Scientist: The target is peptidyl-tRNA hydrolase: MEENIKQVIIIRKDLKMPKGKMVAQGSHASLGAILETMRRKELNKNSYELILDIEKHSDLDVWINGIFKKVCLYVNSESELTNIYNKAMEMKLPAYMTVDLGLTVFNGVKQKTAVAIGPAKGDKIDEITGNLKLL

The starting binder is a nanobody: QVQLQESGGGLVQAGGSLRLSCAASGSTFVFNRMGWYRQAPGKQRELVAHSQLFGVPVYADSVKGRFTISRDNAKNTVYLQMNSLKPEDTAVYYCNAVRFEGSGKTDDYWGQGTQVTVSS

The two are predicted to dock like this:
């Protein structure tokens, strides 16, 4: 049970990012999808806590105690990436959109570069991304 | 009980600007997301912009470069600066706030909406 729990990372291949940038953007999305589900608790004016509450046997619990299964996919447009992100939010799946400020590669122009979805059951994620190609 | 109160809507000529505000009351926590959706008559509600707990905000393609979202966590308030307004921006704008519960559940909160009308 839960062997099909995964996180999917979708990269904008049309942006023709160097390999290192693709890894960085995908990594940002993957981490962001987890961080965005945490509770933020202010301790004082100089510090705060991030708390990840994990229910036993949840998709998150299975995933973090397993192999951190990830599948990398791609799209060729900003509109495709945004549509995927919006569908993930509608389905209440963990999701994060990486927006790069464009300071190094995109001439200062902000770009939507990557989305991560999950961890969640693979059949749920496949409703959104099942037709996408592997990166 | 969490309540969201929008303000700043109204009538404006094309090319003009408006600033929407949404204050959350009844909560002592930082929301995971705060943002804005809009709905024009006969159309589906669509995302305009939302903050993320971390990182850069997400914008709809149709408002990119014209709208700026910002957030004041101390006041539990989100703002939408709307510049270079067009008649197609006419809609009811809804504030949305989301909290992730520790058991994998999410709580969505919605305001009652504020009308924005852009005349040509």
């Amino acid at each position: 049970m839960e062997e099909n729990i995964k996180q999917v990372i979708i990269i904008r291949k049309d942006l023709k990012m160097p390999k290192g940038k693709m890894v960085a953007q995908g990594s940002h999305a993957s981490l962001g999808a987890i961080l965005e589900t945490m509770r933020r608790k202010e301790l004082n004016k100089n510090s705060y806590e991030l708390i990840l509450d994990i229910e036993k046997h949840s998709d998150l619990d299975v995933w973090i105690n397993g192999i951190f299964k990830k599948v990398c996919l791609y799209v060729n447009s900003e509109s495709e990436l945004t549509n995927i992100y919006n569908k993930a939010m509608e389905m209440k799946l963990p999701a994060y959109m990486t927006v790069d400020l464009g300071l190094t590669v995109f001439n200062g122009v902000k770009q939507k570069t990557a989305v991560a979805i999950g961890p969640a059951k693979g059949d749920k994620i496949d409703e959104i991304t099942g037709n996408l190609k592997l990166l | 009980q969490v309540q969201l109160q929008e303000s700043g809507g109204g009538l404006v000529q094309a090319g003009g600007s408006l600033r929407l505000s949404c204050a959350a009351s009844g909560s002592t926590f930082v929301f995971n997301r705060m943002g804005w959706y809009r709905q024009a008559p006969g159309k589906q509600r669509e995302l305009v912009a939302h903050s993320q707990l971390f990182g850069v905000p997400v914008y709809a393609d149709s408002v990119k470069g014209r709208f700026t979202i910002s957030r004041d966590n101390a006041k539990n308030t989100v703002y939408l600066q709307m510049n270079s307004l067009k008649p197609e921006d006419t809609a009811v704008y809804y504030c949305n706030a989301v909290r992730f519960e520790g058991s994998g559940k999410t709580d969505d909160y919605w305001g009652q909406g504020t009308q924005v009308t852009v005349s040509s």

Where do they meet?

Colleague: The binder's CDR2 lies against target Glu36, Tyr85, Tyr96 and Met97. CDR1 reaches target Arg40 and Met89, while CDR3 meets Thr37 and Lys92. Numbering is sequential along each chain, not an antibody scheme. All structures and binding effects here are computed, not measured, and may be mistaken.

Scientist: What does glycine 55 to serine do in CDR2?

Colleague: It is predicted to be advantageous. Glycine only grazes target Tyr96. Serine packs against that ring and hydrogen-bonds to target Tyr85 and the Met97 backbone, while its own backbone bonds to Glu36. A small hydroxyl seems to suit these polar partners. This becomes the incumbent, the best design so far, on which the next trial builds.

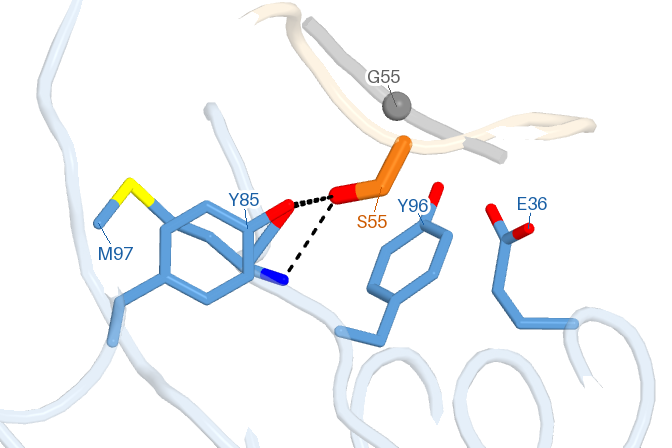
Glycine 55 to serine, with the old binder overlaid on the new pose, shows the old residue in gray, the new in orange, and target Glu36, Tyr85, Tyr96 and Met97 in blue. These views use one predicted model apiece and draw its polar contacts as dashes; a bond that most other predictions lack is treated as absent in the text.

Scientist: And leucine 53 to threonine in CDR2, with serine 103 to glycine in CDR3?

Colleague: Together they are predicted to be harmful. Threonine keeps the backbone bond to target Glu36 but lacks leucine's packing on Glu36 and Arg40. Gly103 gains a backbone bond to target Asp53, where serine scarcely touched the target. Binder Phe29 and Val30 also lose contacts with the Arg39 to Lys41 strand, which may contribute. Neither change is kept.

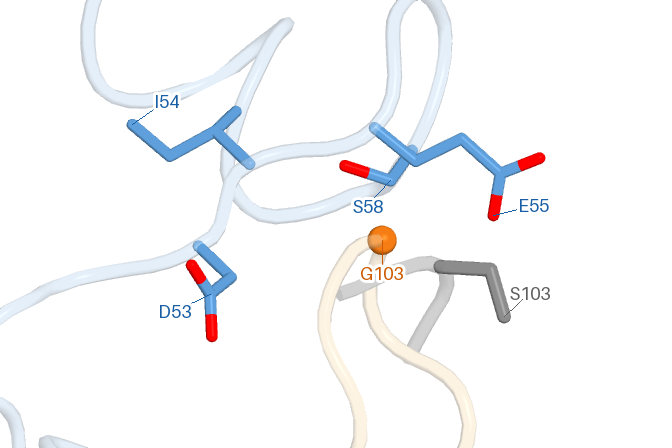
Serine 103 to glycine is shown with target Asp53, Ile54, Glu55 and Ser58.

Scientist: How about serine 55 to threonine?

Colleague: That is predicted to be tolerated, without gain. Threonine retains the contacts with target Glu36, Tyr96 and the Met97 backbone. The Tyr85 bond disappears, so it may be dispensable. Serine stays.

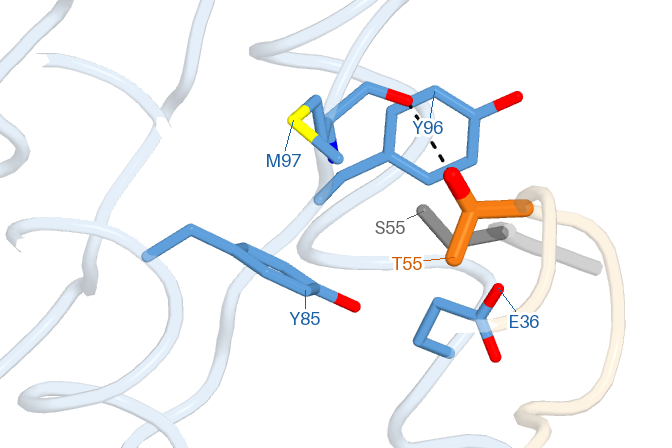
Serine 55 to threonine is shown with target Glu36, Tyr85, Tyr96 and Met97.

Scientist: What about leucine 53 to asparagine?

Colleague: The change is predicted to be severely damaging. The backbone bond to target Glu36 survives, but packing on Glu36 and Arg40 goes, and CDR1 again loses contacts along the target strand. Leucine probably covers the hydrocarbon stems of those charged residues better than a polar amide can, so it remains.

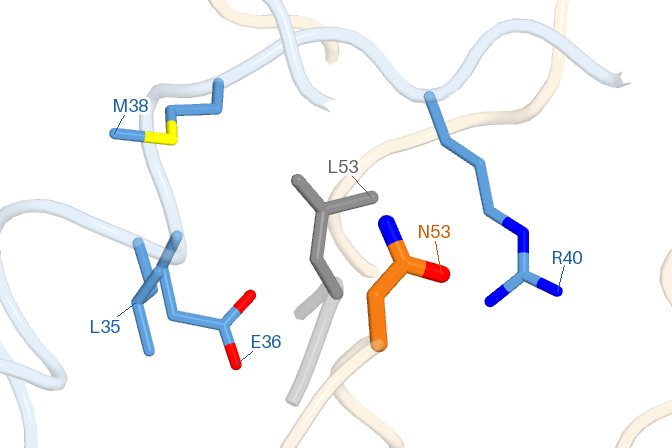
Leucine 53 to asparagine is shown with target Leu35, Glu36, Met38 and Arg40.

Scientist: Further along CDR2, what does valine 58 to alanine do?

Colleague: It is predicted to be strongly advantageous. Valine packs on target Tyr85, whereas alanine reaches both Tyr85 and Met89. Binder Val56 now meets Tyr85, framework Leu47 meets Glu90, and the Tyr59 backbone bonds to Asn86. Less bulk seems to let the binder settle against this target helix. It is the new incumbent.

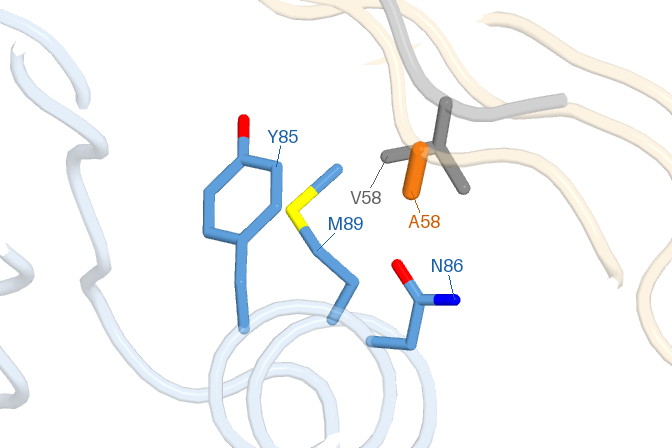
Valine 58 to alanine is shown with target Tyr85, Asn86 and Met89.

Scientist: Take asparagine 32 to isoleucine in CDR1, plus glutamine 52 to asparagine in CDR2.

Colleague: This pair is predicted to be very harmful. In the incumbent, Asn32 bonds to the backbone of target Glu36 and Met38. Gln52 packs on Glu36 and Met89 and bonds to Tyr85 and the Ala95 backbone. Afterwards, the binder cannot be placed reliably. Isoleucine's side chain cannot hydrogen-bond and asparagine has less reach than glutamine, so either could be responsible. Both are dropped.

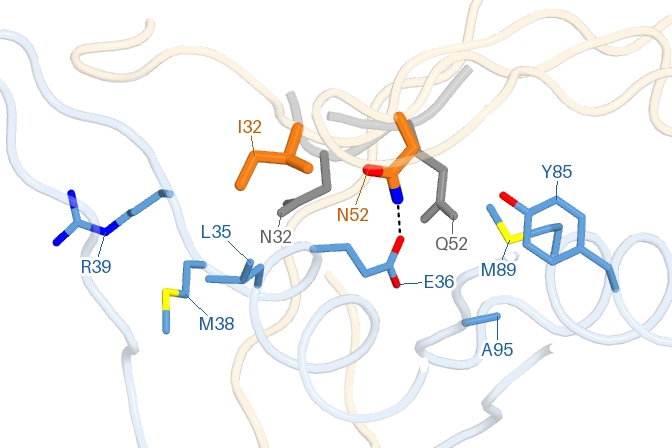
Glutamine 52 to asparagine and asparagine 32 to isoleucine are shown with target Leu35, Glu36, Met38, Arg39, Tyr85, Met89 and Ala95.

Scientist: And tyrosine 59 to phenylalanine in CDR2, with asparagine 96 to threonine in CDR3?

Colleague: They are predicted to be harmless, though no improvement. Position 59 bonds to target Asn86 through its backbone, which needs no ring hydroxyl. Asn96 only brushes target Lys92, and threonine has no lasting contact, so little is lost. The incumbent stands.

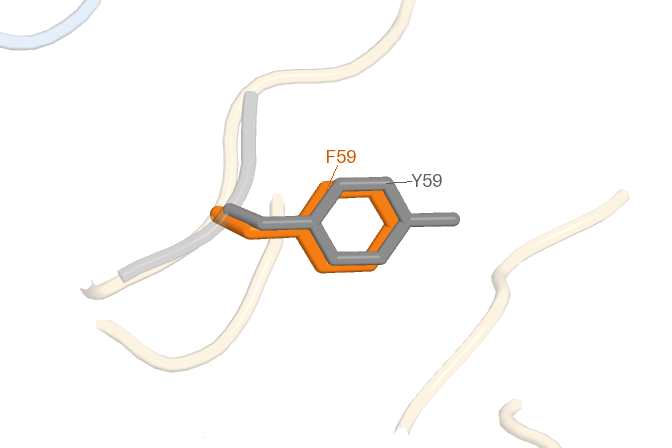
Tyrosine 59 to phenylalanine is shown with no target residue near enough to draw.

Scientist: What of serine 55 to asparagine, with asparagine 96 to phenylalanine?

Colleague: That combination is predicted to be highly damaging. Asn55 keeps target Glu36, Tyr85 and Tyr96 but misses the Met97 backbone, and binder Gln52 loses Glu36 and Ala95. Phe96 gives up the faint Lys92 contact and finds no stable partner. The amide may fit poorly at 55, but the ring at 96 could also be at fault. Neither is retained.

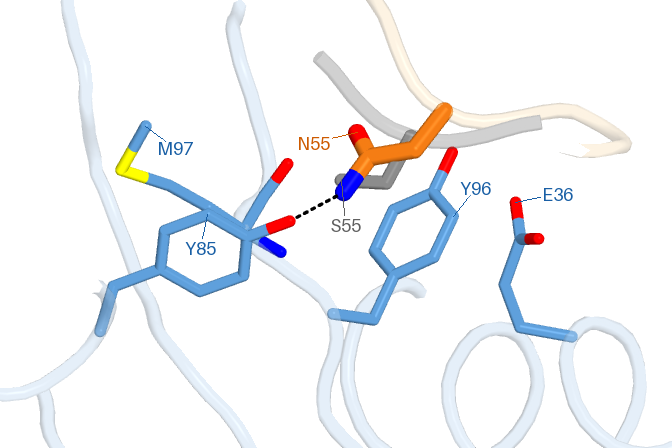
Serine 55 to asparagine is shown with target Glu36, Tyr85, Tyr96 and Met97.

Scientist: Within CDR2, how do leucine 53 to methionine and proline 57 to valine fare?

Colleague: They are predicted to be very harmful. Methionine preserves leucine's contacts with target Glu36 and Arg40, and position 57 merely shifts from grazing Tyr85 to grazing Met97, so those contacts explain little. However, binder Ser55 loses its bonds to Glu36 and Tyr85. Perhaps proline's rigid ring shapes the loop, though the changes are not separated. Both are discarded.

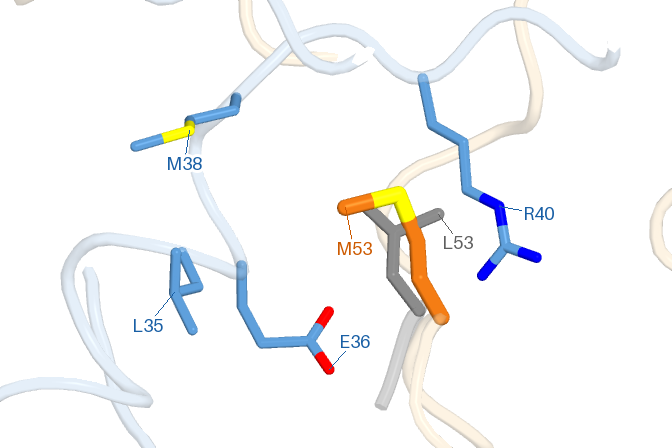
Leucine 53 to methionine is shown with target Leu35, Glu36, Met38 and Arg40.

Scientist: Suppose we go back, serine 55 to glycine?

Colleague: The reversal is predicted to be damaging. Glycine keeps only the backbone bond to target Glu36, losing Tyr85, Tyr96 and Met97. Serine and threonine both reach the Met97 backbone, while glycine and asparagine do not, suggesting that this bond matters. Ser55 stays.

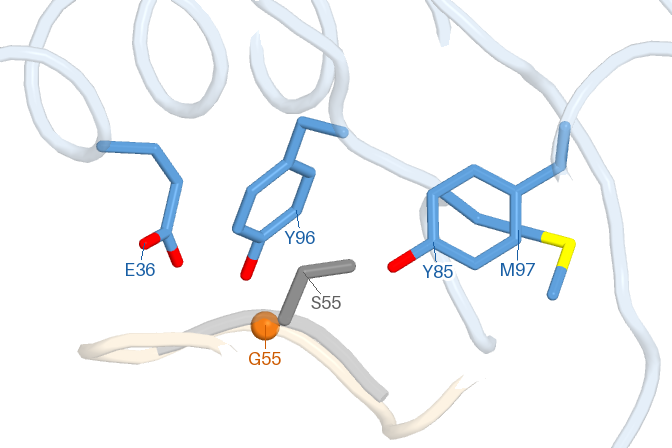
Serine 55 to glycine is shown with target Glu36, Tyr85, Tyr96 and Met97.

Scientist: What about phenylalanine 29 to valine in CDR1, with glycine 104 to tyrosine in CDR3?

Colleague: This trial is predicted to be harmful. Phenylalanine spans target Arg39 and Lys41, but the shorter valine reaches only Arg39. Tyrosine, like glycine, just skims target Ser58, and binder Gly102 loses its backbone bond to Glu55. Reduced packing or a stiffer loop could account for it. The incumbent holds.

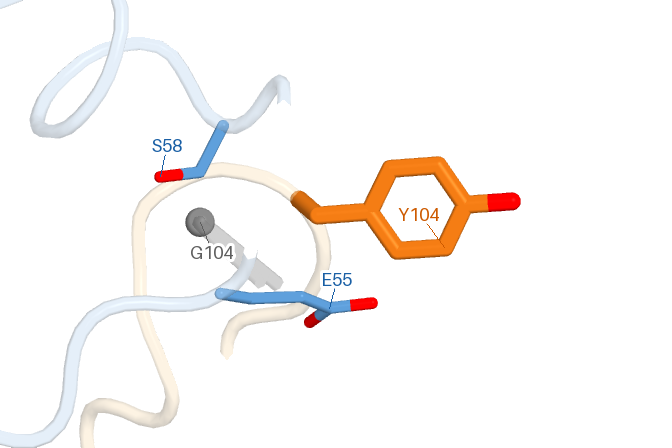
Glycine 104 to tyrosine is shown with target Glu55 and Ser58.

Scientist: And threonine 28 to serine in CDR1, with histidine 50 to valine in CDR2?

Colleague: The pair is predicted to be helpful. Neither residue at 28 makes lasting target contact. His50 hardly meets target Met89, whereas valine packs on it, as does binder Leu47 now. Binder Tyr37 bonds to target Lys92 and Lys64 forms a salt bridge with Glu78, although Asp108 loses its bridge to Lys92 and Ala58 leaves Met89. Hydrophobic packing on methionine is a plausible reason, but neither change is tested alone. Both enter the incumbent.

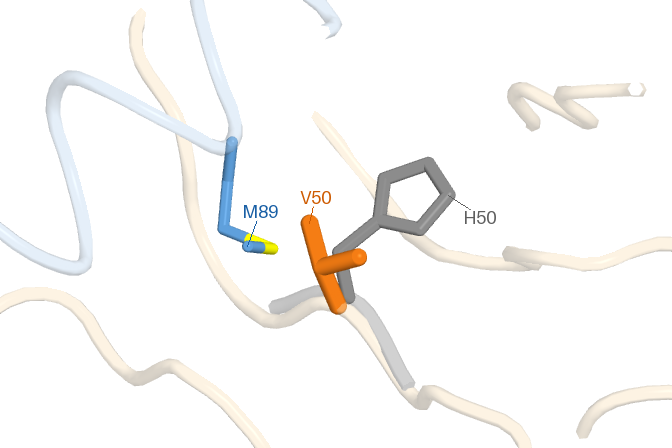
Histidine 50 to valine is shown with target Met89.

Scientist: What does serine 103 to glycine do by itself?

Colleague: It is predicted to be tolerated, with no benefit. Packing on target Glu55 gives way to glancing contacts with Asp53, Ser58 and Leu60. This points toward Thr53 as the trouble in the earlier pairing, although the background now differs. Ser103 is kept.

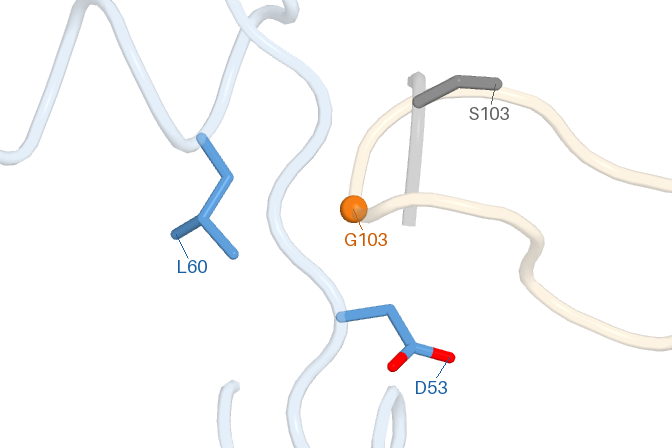
Serine 103 to glycine is shown with target Asp53 and Leu60, the old binder overlaid on the new pose.

Scientist: How about serine 28 to alanine?

Colleague: That is predicted to be neutral. Serine has no steady partner and alanine only brushes target Lys41, so the hydroxyl seems unimportant at this edge. The incumbent is unchanged.

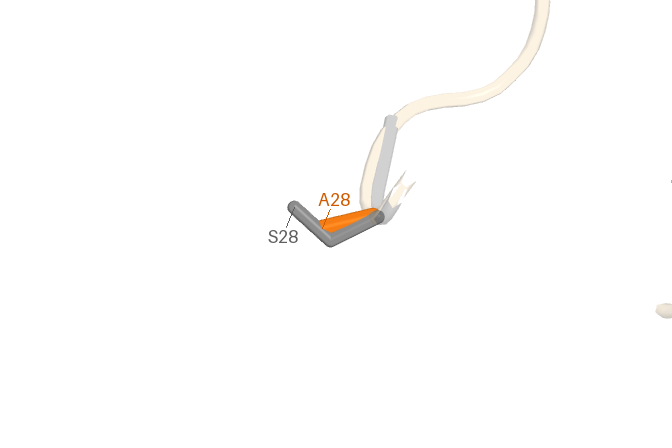
Serine 28 to alanine is shown with no target residue within drawing range.

Scientist: Also in CDR1, what of valine 30 to serine with arginine 33 to tyrosine?

Colleague: Jointly they are predicted to be damaging. Ser30 keeps the backbone pairing with target Arg40. Tyr33 retains arginine's packing on Met89 and bond to the Leu93 backbone, and adds packing on Lys92. Those contacts do not explain the decline, though binder Leu47 loses Met89 and Lys64 loses Glu78. Neither change carries forward.

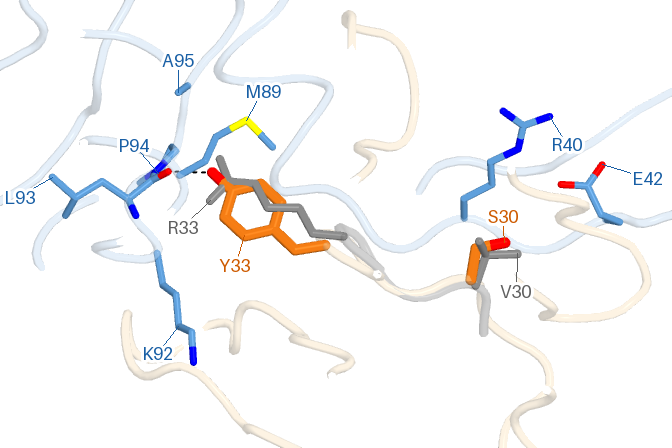
Arginine 33 to tyrosine and valine 30 to serine are shown with target Arg40, Glu42, Met89, Lys92, Leu93, Pro94 and Ala95.

Scientist: And phenylalanine 54 to isoleucine in CDR2?

Colleague: It is predicted to be harmless, with no advantage. Isoleucine keeps the contacts with target Leu35 and Glu36 and trades Leu50 for Tyr96. This patch appears to accept a hydrophobic side chain without a ring. Phe54 remains.

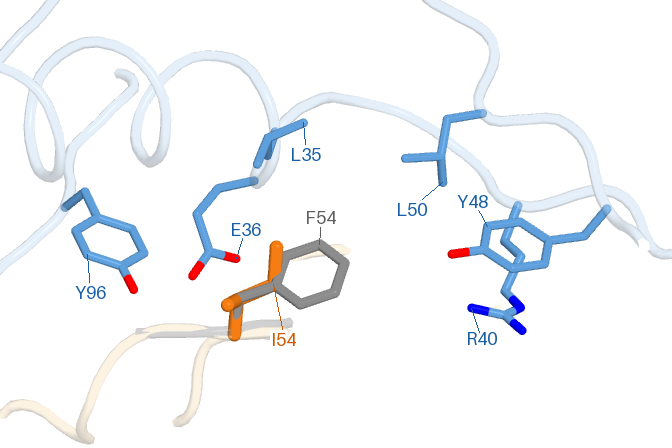
Phenylalanine 54 to isoleucine is shown with target Leu35, Glu36, Arg40, Tyr48, Leu50 and Tyr96.

Scientist: What does valine 30 to isoleucine do?

Colleague: The effect is predicted to be neutral. Backbone pairing with target Arg40 is exchanged for packing on Arg40 and Glu42. Binder Phe29 loses target Arg39, and binder Arg99 comes near that like charge. Gains and losses may cancel, and valine stays.

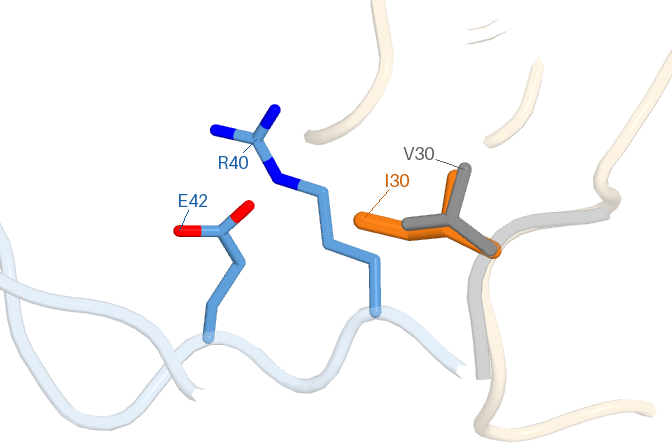
Valine 30 to isoleucine is shown with target Arg40 and Glu42.

Scientist: And tyrosine 59 to histidine?

Colleague: It is predicted to be tolerated, without improvement. As with phenylalanine, the bond to target Asn86 persists because the backbone makes it. The incumbent keeps Tyr59.

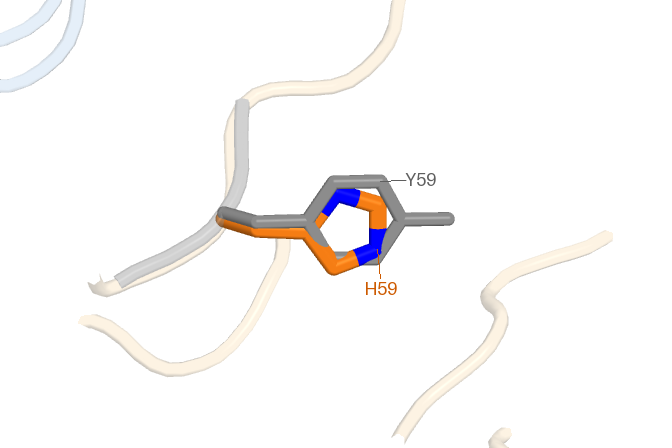
Tyrosine 59 to histidine is shown with no target residue close enough to appear.

Scientist: Which design is best overall?

Colleague: The one carrying threonine 28 to serine, histidine 50 to valine, glycine 55 to serine and valine 58 to alanine. It is predicted to be strongly advantageous relative to the start, with a confidently modelled interface.

Its sequence is: QVQLQESGGGLVQAGGSLRLSCAASGSSFVFNRMGWYRQAPGKQRELVAVSQLFSVPAYADSVKGRFTISRDNAKNTVYLQMNSLKPEDTAVYYCNAVRFEGSGKTDDYWGQGTQVTVSS

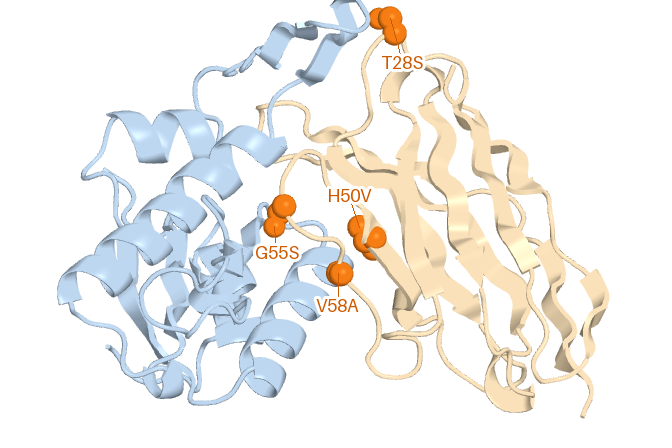
The whole final complex shows the target in pale blue, the binder in pale orange, and side chains that differ from the start as orange spheres.

Scientist: So what does this target want from a binder?

Colleague: The predictions favor a closely fitted CDR2. That means a small hydroxyl at 55 reaching the target's Met97 backbone, alanine at 58 against Tyr85, leucine at 53 beside Arg40, and a hydrophobic residue at 54 on Leu35. On evidence from paired changes, they also favor valine at 50 against Met89, and keeping Asn32 and Gln52 for hydrogen bonds, Phe29 for packing and Pro57 perhaps for loop shape. Positions 28, 59 and 103 accept the substitutions tried with little apparent cost. The predictions disfavor short polar residues at 53, glycine or possibly an amide at 55, and valine's extra bulk at 58.